Binder design against a PWI domain-containing protein: edits tried one at a time

The target is a PWI domain-containing protein from Pleosporales, possibly just one domain of it: MAMTKASKYPPEFGQKVDRDKVNIDLMKKWIAGKIEAIMEKDDDIVIDMCYNMLDVKEPDIAGIYDMLEGFLGRAACTKFCKELWNLMLSAQNSPIGVPKELLEAKKLQLQQEQGRHSNDARGLRLTRFAGIQGRRRQSPPTGQGTTRHG
The starting binder is a 78-residue minibinder: SINEEEEEKIANIKRLIKKAKRLIKKYEEKLRNVKKSPNGDSEEGRKEIAKAERMLRLLRKYLRKLKRELEEIEKDSQ

Here is the predicted structure of the unmutated complex.
Amino acid sequence: MAMTKASKYPPEFGQKVDRDKVNIDLMKKWIAGKIEAIMEKDDDIVIDMCYNMLDVKEPDIAGIYDMLEGFLGRAACTKFCKELWNLMLSAQNSPIGVPKELLEAKKLQLQQEQGRHSNDARGLRLTRFAGIQGRRRQSPPTGQGTTRHG
Amino acid sequence: SINEEEEEKIANIKRLIKKAKRLIKKYEEKLRNVKKSPNGDSEEGRKEIAKAERMLRLLRKYLRKLKRELEEIEKDSQ
């Protein structure tokens, strides 16, 4: 368990991540996209194995590396795991659990709470029902789940 | 050609089967070691056992999927 001096892993793997400080759902979406791209096939079980190893309070990135290496190949696995861990380290130091690299999408969400940004982003007109942004708390006309206000 | 593509698929699936089998052996050994430990009954030990068992279920499912895919390719080539 203790970190050894002669690590075959990048040095950042020695830093701890508290999963509770990270938006894990966002990370899972990122993981799925990256693994599918690397393997060039729909390998939901390999993705689920990665999710299983993240489903603890202090994930073991070295263990994730060892598990994925044979499926992704050494070079791709090293690159993926370095990106993953740096994102998680960034996320846990963020006030909202989102890596700074992905913060732009979250800032867009926060701007939606002010009611201005979603109006500009769509072809929907600007009426309360037909495009005008209302003071409606659970605004219905967004491009996804509908009435998301919070 | 089609035969070369099919041979590459078969080789890749066999490689993944070998990797999955190796990982299964690794997690089975990990499970045995935790159960032999004096702390195997602790909260930490119980969590380690649950994690390893979940990984084994996923790996065995993946191995079964890979074997089925290999069988399908070999059946289609008759």
Everything below, structures and outcomes alike, was computed; none of it was measured in an assay.

The first edit was serine in place of Leu58, on the binder's second helix. The variant is predicted to bind the target far less avidly than the best design so far, which here is the starting design. Leu58 had rested against the target's Asp48 and Met49. With serine, the model could no longer settle on a way for the two proteins to dock. Serine is small and polar, so it probably gives Met49 too little greasy surface.

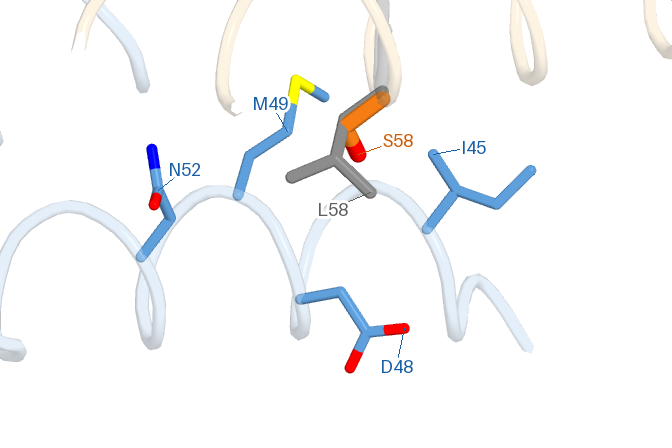
Serine (orange) in place of the binder's Leu58 (gray), laid onto the earlier design's pose, with the target's Ile45, Asp48, Met49 and Asn52 in blue. Each close-up shows one of several predicted models, with close polar atoms joined by dashes; the text counts only contacts that most of the models share.

Next came aspartate in place of Glu69, near the end of the second helix, again on the starting design. What this edit does, basically, is reduce predicted binding by a large margin. Glu69 had only grazed the target's Lys41, and the variant had no dependable docked arrangement. Aspartate keeps the negative charge but is shorter, so it may reach Lys41 less well. Still, so light a contact doesn't really explain so big a drop.

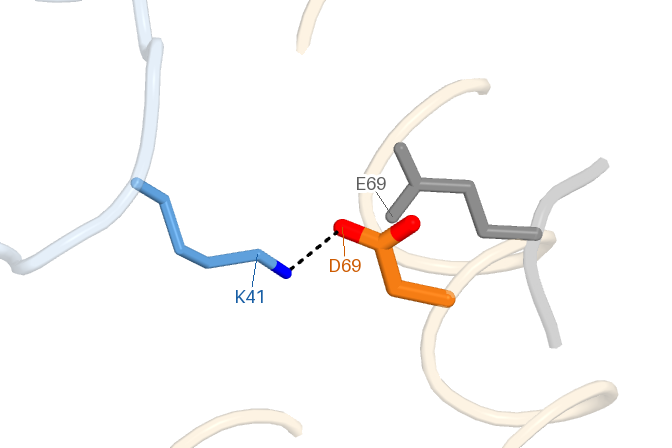
Aspartate in place of the binder's Glu69, with the target's Lys41.

The third edit was arginine in place of Tyr62, also on the second helix. Applied to this binder, it is predicted to be detrimental to binding the target, by a plain margin. Tyr62 had hydrogen-bonded to the target's Asp43 and touched Ile45, Val46 and Phe71 as well. No trustworthy pose came back with arginine. Its positive charge could suit Asp43, but it has no aromatic ring to offer the greasy residues, which is a likely reason for the loss.

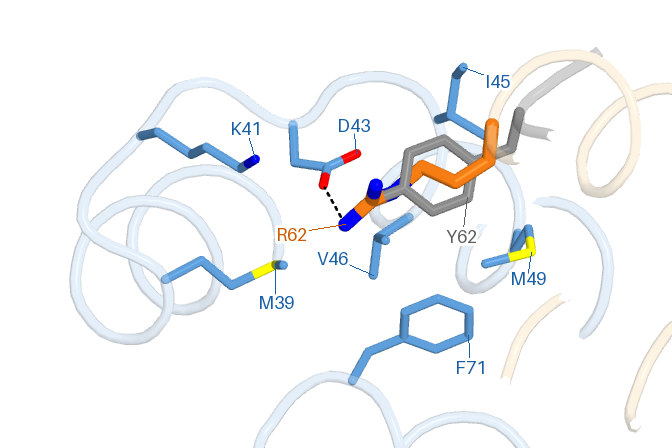
Arginine in place of the binder's Tyr62, with the target's Met39, Lys41, Asp43, Ile45, Val46, Met49 and Phe71.

Then tyrosine in place of Lys61, next door on the same helix. Honestly, the mutant looks like a big step backward in the predictions. Lys61 had lain against the target's Ile45, and with tyrosine the modelled interface was lost. A ring against isoleucine sounds reasonable on paper, so the contacts don't explain this result. The edit also removes a positive charge, which may matter, but that is a guess.

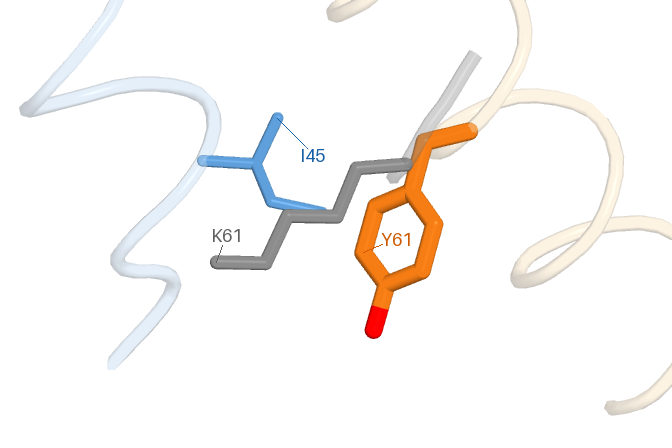
Tyrosine in place of the binder's Lys61, with the target's Ile45.

The next edit was tyrosine in place of Lys51, at the start of the second helix's contact stretch. The variant is predicted to bind the target far less avidly than the best design so far, still the starting one. Lys51 had touched the target's Val56, in a loop. The prediction gave no reliable placement for the tyrosine version. Tyrosine is bulkier and uncharged, and either change could be at fault; one contact with valine can't say which.

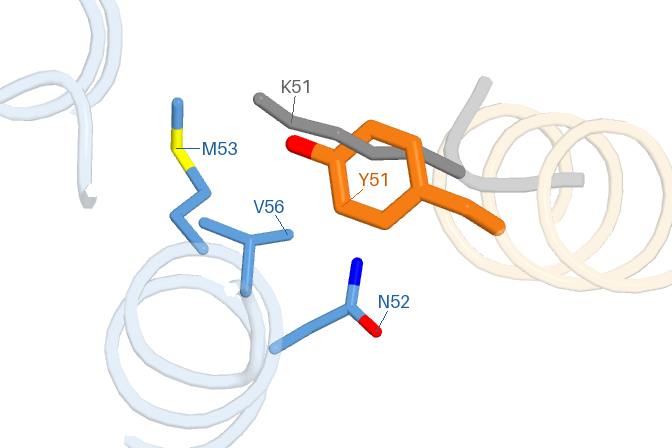
Tyrosine in place of the binder's Lys51, with the target's Asn52, Met53 and Val56.

After that came phenylalanine in place of Tyr62. What this edit does, basically, is cut predicted binding severely. It is a neat comparison with the arginine version, because the ring stays and only the hydroxyl goes. Tyr62's hydrogen bond to the target's Asp43 can't be made by phenylalanine's side chain, and the model lost its grip on the docking. The inference is that the ring alone isn't enough here.

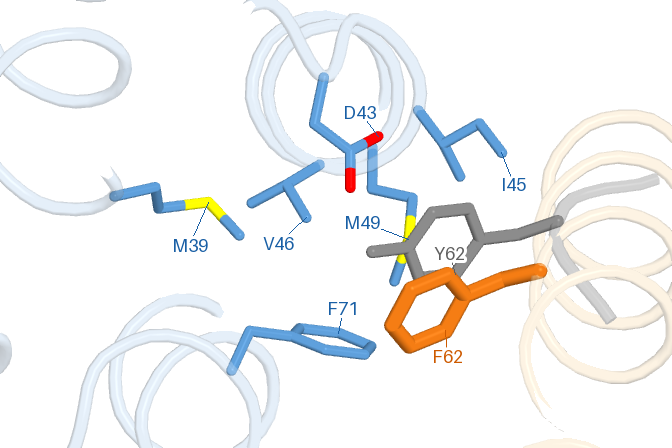
Phenylalanine in place of the binder's Tyr62, with the target's Met39, Asp43, Ile45, Val46, Met49 and Phe71.

Valine in place of Leu59, on the second helix, followed. Applied to this binder, it is predicted to be strongly detrimental to binding the target. Leu59 had sat against the target's Met49, and the variant could not be docked with any certainty. Valine is just as greasy but smaller, so it may simply fill less of the space beside Met49.

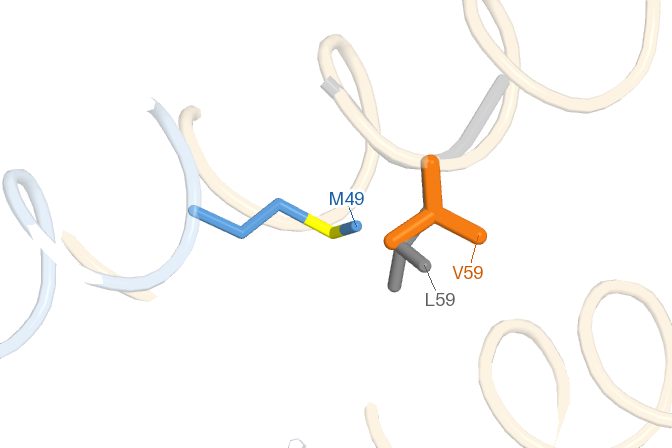
Valine in place of the binder's Leu59, laid onto the earlier design's pose, with the target's Met49.

The next edit put tyrosine in place of Met55, in the middle of the second helix. Honestly, the mutant looks like a large step backward, going by the predictions. Met55 had touched the target's Met49, Asn52 and Met53, and none of those contacts could be placed with confidence afterwards. Tyrosine is stiffer and bulkier than methionine, so it may not fit among those side chains.

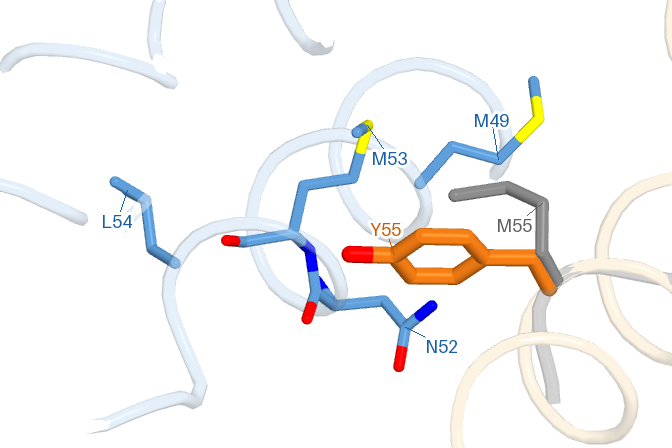
Tyrosine in place of the binder's Met55, laid onto the earlier design's pose, with the target's Met49, Asn52, Met53 and Leu54.

Position 69 came up again, with glutamine in place of Glu69. The variant is predicted to bind the target far less avidly than the best design so far, which was still the starting design. Glutamine is about the size of glutamate but has no charge, so any attraction to the target's Lys41 would weaken. No firm pose emerged. As with aspartate, the original contact was so slight that it can't account for the size of the fall.

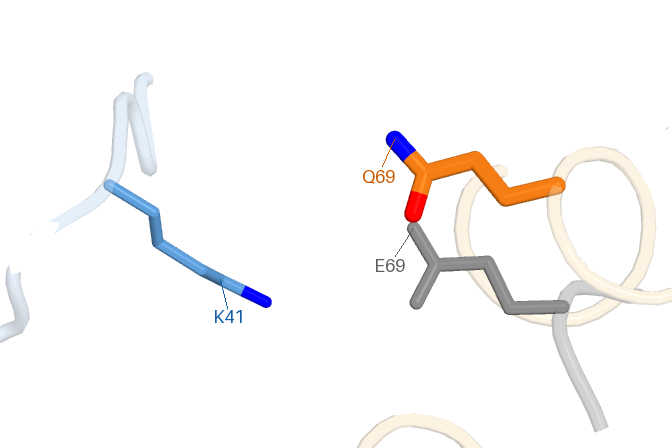
Glutamine in place of the binder's Glu69, with the target's Lys41.

Then arginine in place of Leu16, on the binder's first helix. What this edit does, basically, is boost predicted binding by a large margin, so it was carried forward. Leu16 had only rested against the target's Phe71. Arg16 kept that contact, added Met39, and its side chain hydrogen-bonded to the backbone of Phe71. Elsewhere, the binder's Ala20 gained Phe71, while Tyr62 gained Met49 and lost its contact with Asp43. Arginine's long, polar side chain probably helps by adding a hydrogen bond that leucine can't make.

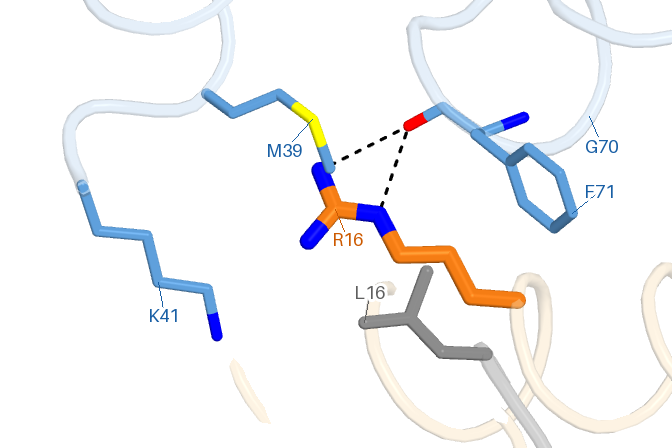
Arginine in place of the binder's Leu16, with the target's Met39, Lys41, Gly70 and Phe71.

With Arg16 now in the best design so far, the next edit was valine in place of Ala20, one turn further along the first helix. Applied to this binder, it is predicted to be highly detrimental to binding the target. Val20 still touched the target's Phe71, as Ala20 had. But the binder's Lys19 lost its contact with Phe71, and Tyr62 lost Met49. The extra bulk may have pushed the neighbors out of place.

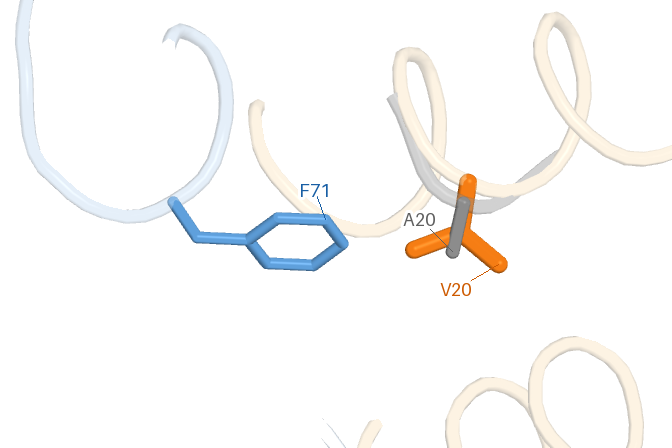
Valine in place of the binder's Ala20, with the target's Phe71.

Threonine in place of Met55 was next, on the Arg16 design. Honestly, the mutant looks like a major step backward in the computed ranking. In this background Met55 touched the target's Met49 and Met53, and with threonine the docking became too uncertain to read. Threonine is shorter and more polar, so it likely covers those two methionines poorly. Tyrosine, a much larger residue, had failed here too.

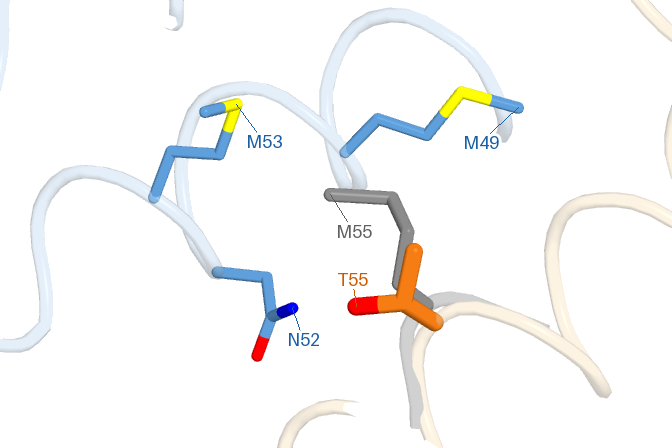
Threonine in place of the binder's Met55, laid onto the earlier design's pose, with the target's Met49, Asn52 and Met53.

Next was tyrosine in place of Leu59. The variant is predicted to bind the target far less avidly than the best design so far, the one with Arg16. Leu59 was again against the target's Met49, and the tyrosine version left the model without a settled complex. Valine was smaller than leucine and tyrosine is larger, so size may be what counts at this spot.

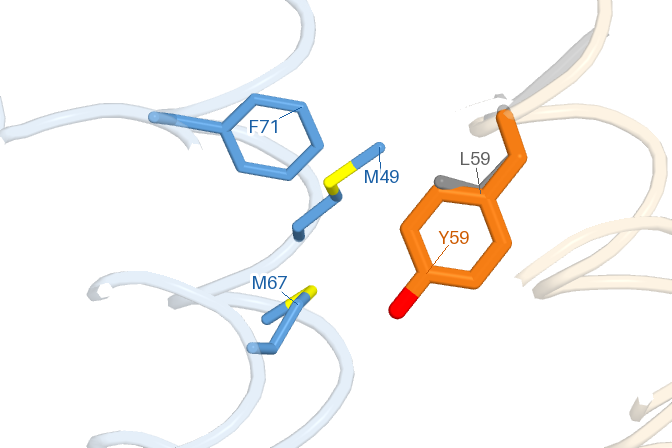
Tyrosine in place of the binder's Leu59, with the target's Met49, Met67 and Phe71.

Another edit at position 62 followed: asparagine in place of Tyr62. What it does, basically, is reduce predicted binding drastically. In the Arg16 design, Tyr62 touched the target's Ile45, Val46, Met49 and Phe71, and the asparagine variant gave no pose worth trusting. Asparagine is polar but small and has no ring, so it probably can't cover that greasy group.

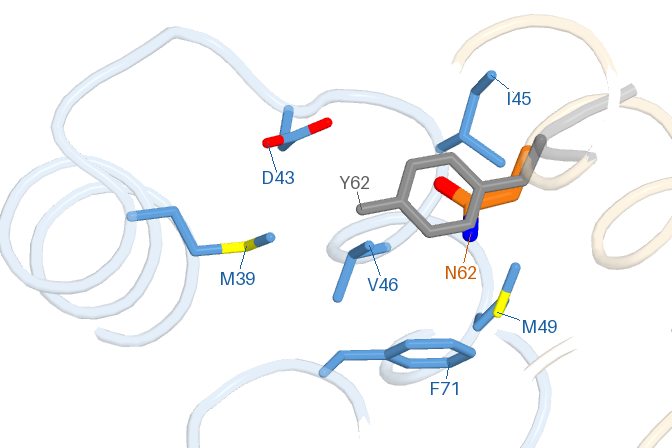
Asparagine in place of the binder's Tyr62, laid onto the earlier design's pose, with the target's Met39, Asp43, Ile45, Val46, Met49 and Phe71.

Then alanine in place of Lys19, on the first helix. Applied to this binder, it is predicted to be beneficial for binding the target, by a plain margin, and it was carried forward alongside Arg16. Lys19's side chain had hydrogen-bonded to the backbone of the target's Asp66 and touched Gly70 and Phe71. Ala19 gave up the hydrogen bond but kept both other contacts. Meanwhile the binder's Leu59 gained Phe71, and Tyr62 regained Asp43. A smaller residue may let the helices sit closer to Phe71.

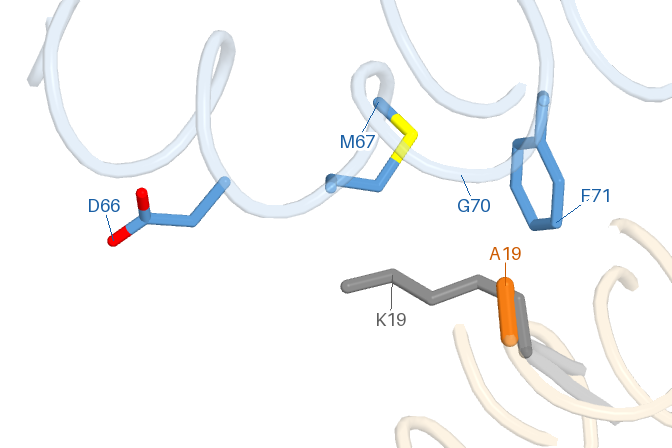
Alanine in place of the binder's Lys19, with the target's Asp66, Met67, Gly70 and Phe71.

Methionine in place of Leu23, further along the first helix, was tried on the design with Arg16 and Ala19. Honestly, the mutant looks like a wash in the predictions, and the best design so far stayed as it was. Leu23 had touched the target's Met67 and Phe71; Met23 kept only Met67. The binder's Tyr27, Met55 and Leu59 all picked up Met67, while Tyr62 lost Asp43. Both side chains are greasy and similar in size, which fits an even result.

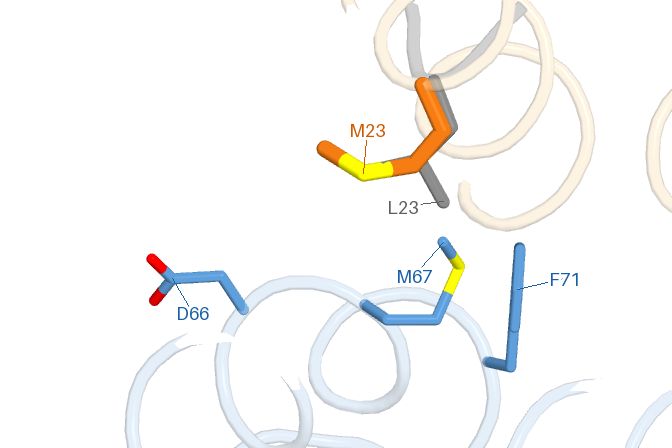
Methionine in place of the binder's Leu23, with the target's Asp66, Met67 and Phe71.

The next edit was alanine in place of Glu29, near the end of the first helix. The variant is predicted to bind the target about as well as the best design so far, which was kept. Neither glutamate nor alanine had a steady contact with the target, so there was little at the interface to change.

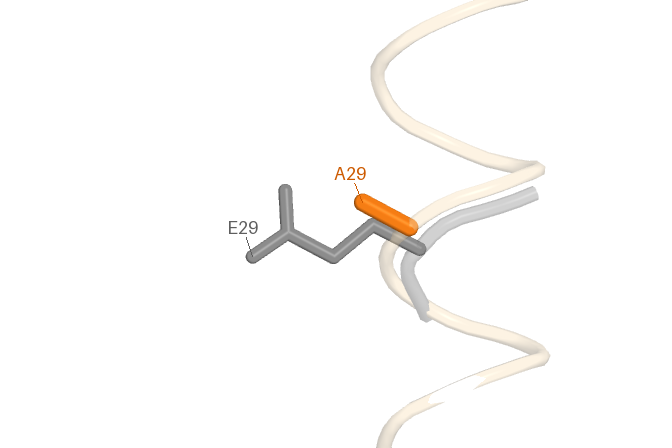
Alanine in place of the binder's Glu29, with no target residue close enough to be drawn.

After that, asparagine in place of Leu59. What this edit does, basically, is leave predicted binding as it was, and it was not carried forward. Leu59 had touched the target's Met49 and Phe71; Asn59 kept Met49 and lost Phe71. Elsewhere, the side chain of the binder's Arg22 gained a hydrogen bond to the backbone of Asp66. That new bond may have made up for the lost greasy contact.

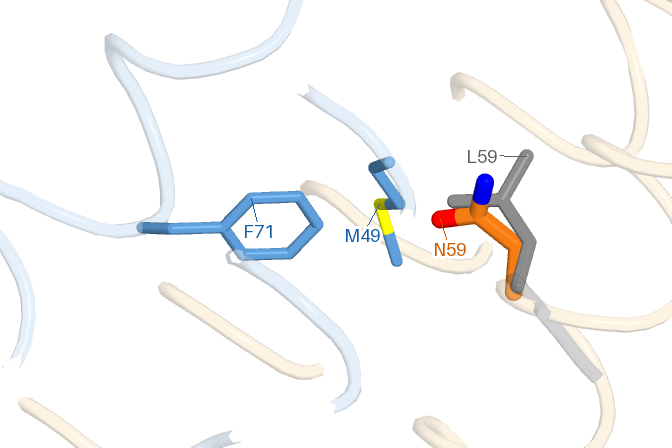
Asparagine in place of the binder's Leu59, with the target's Met49 and Phe71.

The last edit was threonine in place of Arg54, on the second helix. Applied to this binder, it is predicted to be neutral for binding the target, so the best design so far stood. Arg54 and Thr54 both touched the target's Asn52, though the binder's Tyr62 lost Asp43. Asn52 apparently doesn't need a long or charged partner here.

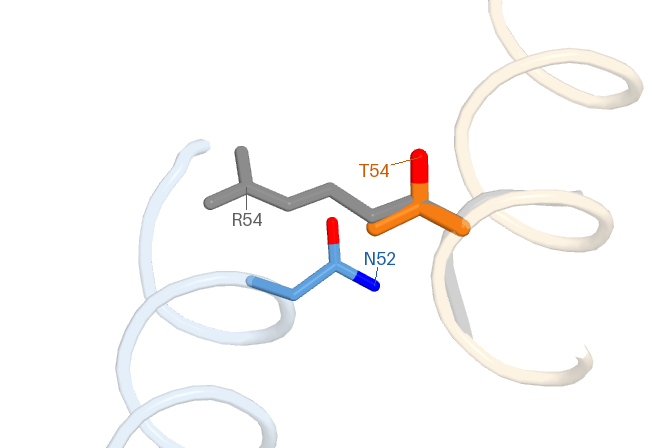
Threonine in place of the binder's Arg54, with the target's Asn52.

The overall best is therefore the starting binder with two edits, arginine in place of Leu16 and alanine in place of Lys19, and it is predicted to bind far better than the start: SINEEEEEKIANIKRRIKAAKRLIKKYEEKLRNVKKSPNGDSEEGRKEIAKAERMLRLLRKYLRKLKRELEEIEKDSQ
Its modelled interface is confident. Besides the contacts already described, the binder's Lys65 forms a salt bridge with the target's Asp43, and Glu69 forms one with Lys41.

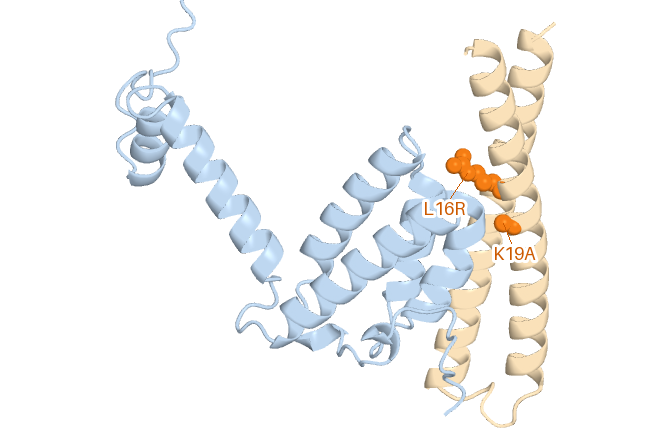
The whole final complex, with the target in pale blue, the binder in pale orange and the side chains that differ from the start as orange spheres.

So what does this target want from a binder? The predictions favor a first helix that stays slim against Phe71 and Gly70: alanine at 19 and 20, with arginine at 16 hydrogen-bonding to the Phe71 backbone. At 23, leucine and methionine did equally well.

On the second helix, they favor tyrosine at 62, where the ring meets greasy residues and the hydroxyl suits Asp43. Losing either one hurt. Leucine at 58 and methionine at 55 are the safe choices beside Met49. Leucine also works at 59, but the advice there is looser: valine and tyrosine failed in earlier backgrounds, while asparagine held even in the final one. Keep lysine at 51 and 61 and glutamate at 69, though the reasons are less clear. Positions 29 and 54 look tolerant of the one change tried at each.

What to avoid is extra bulk at 20, and tyrosine at 51, 55, 59 or 61, since the predictions turned sharply worse each time.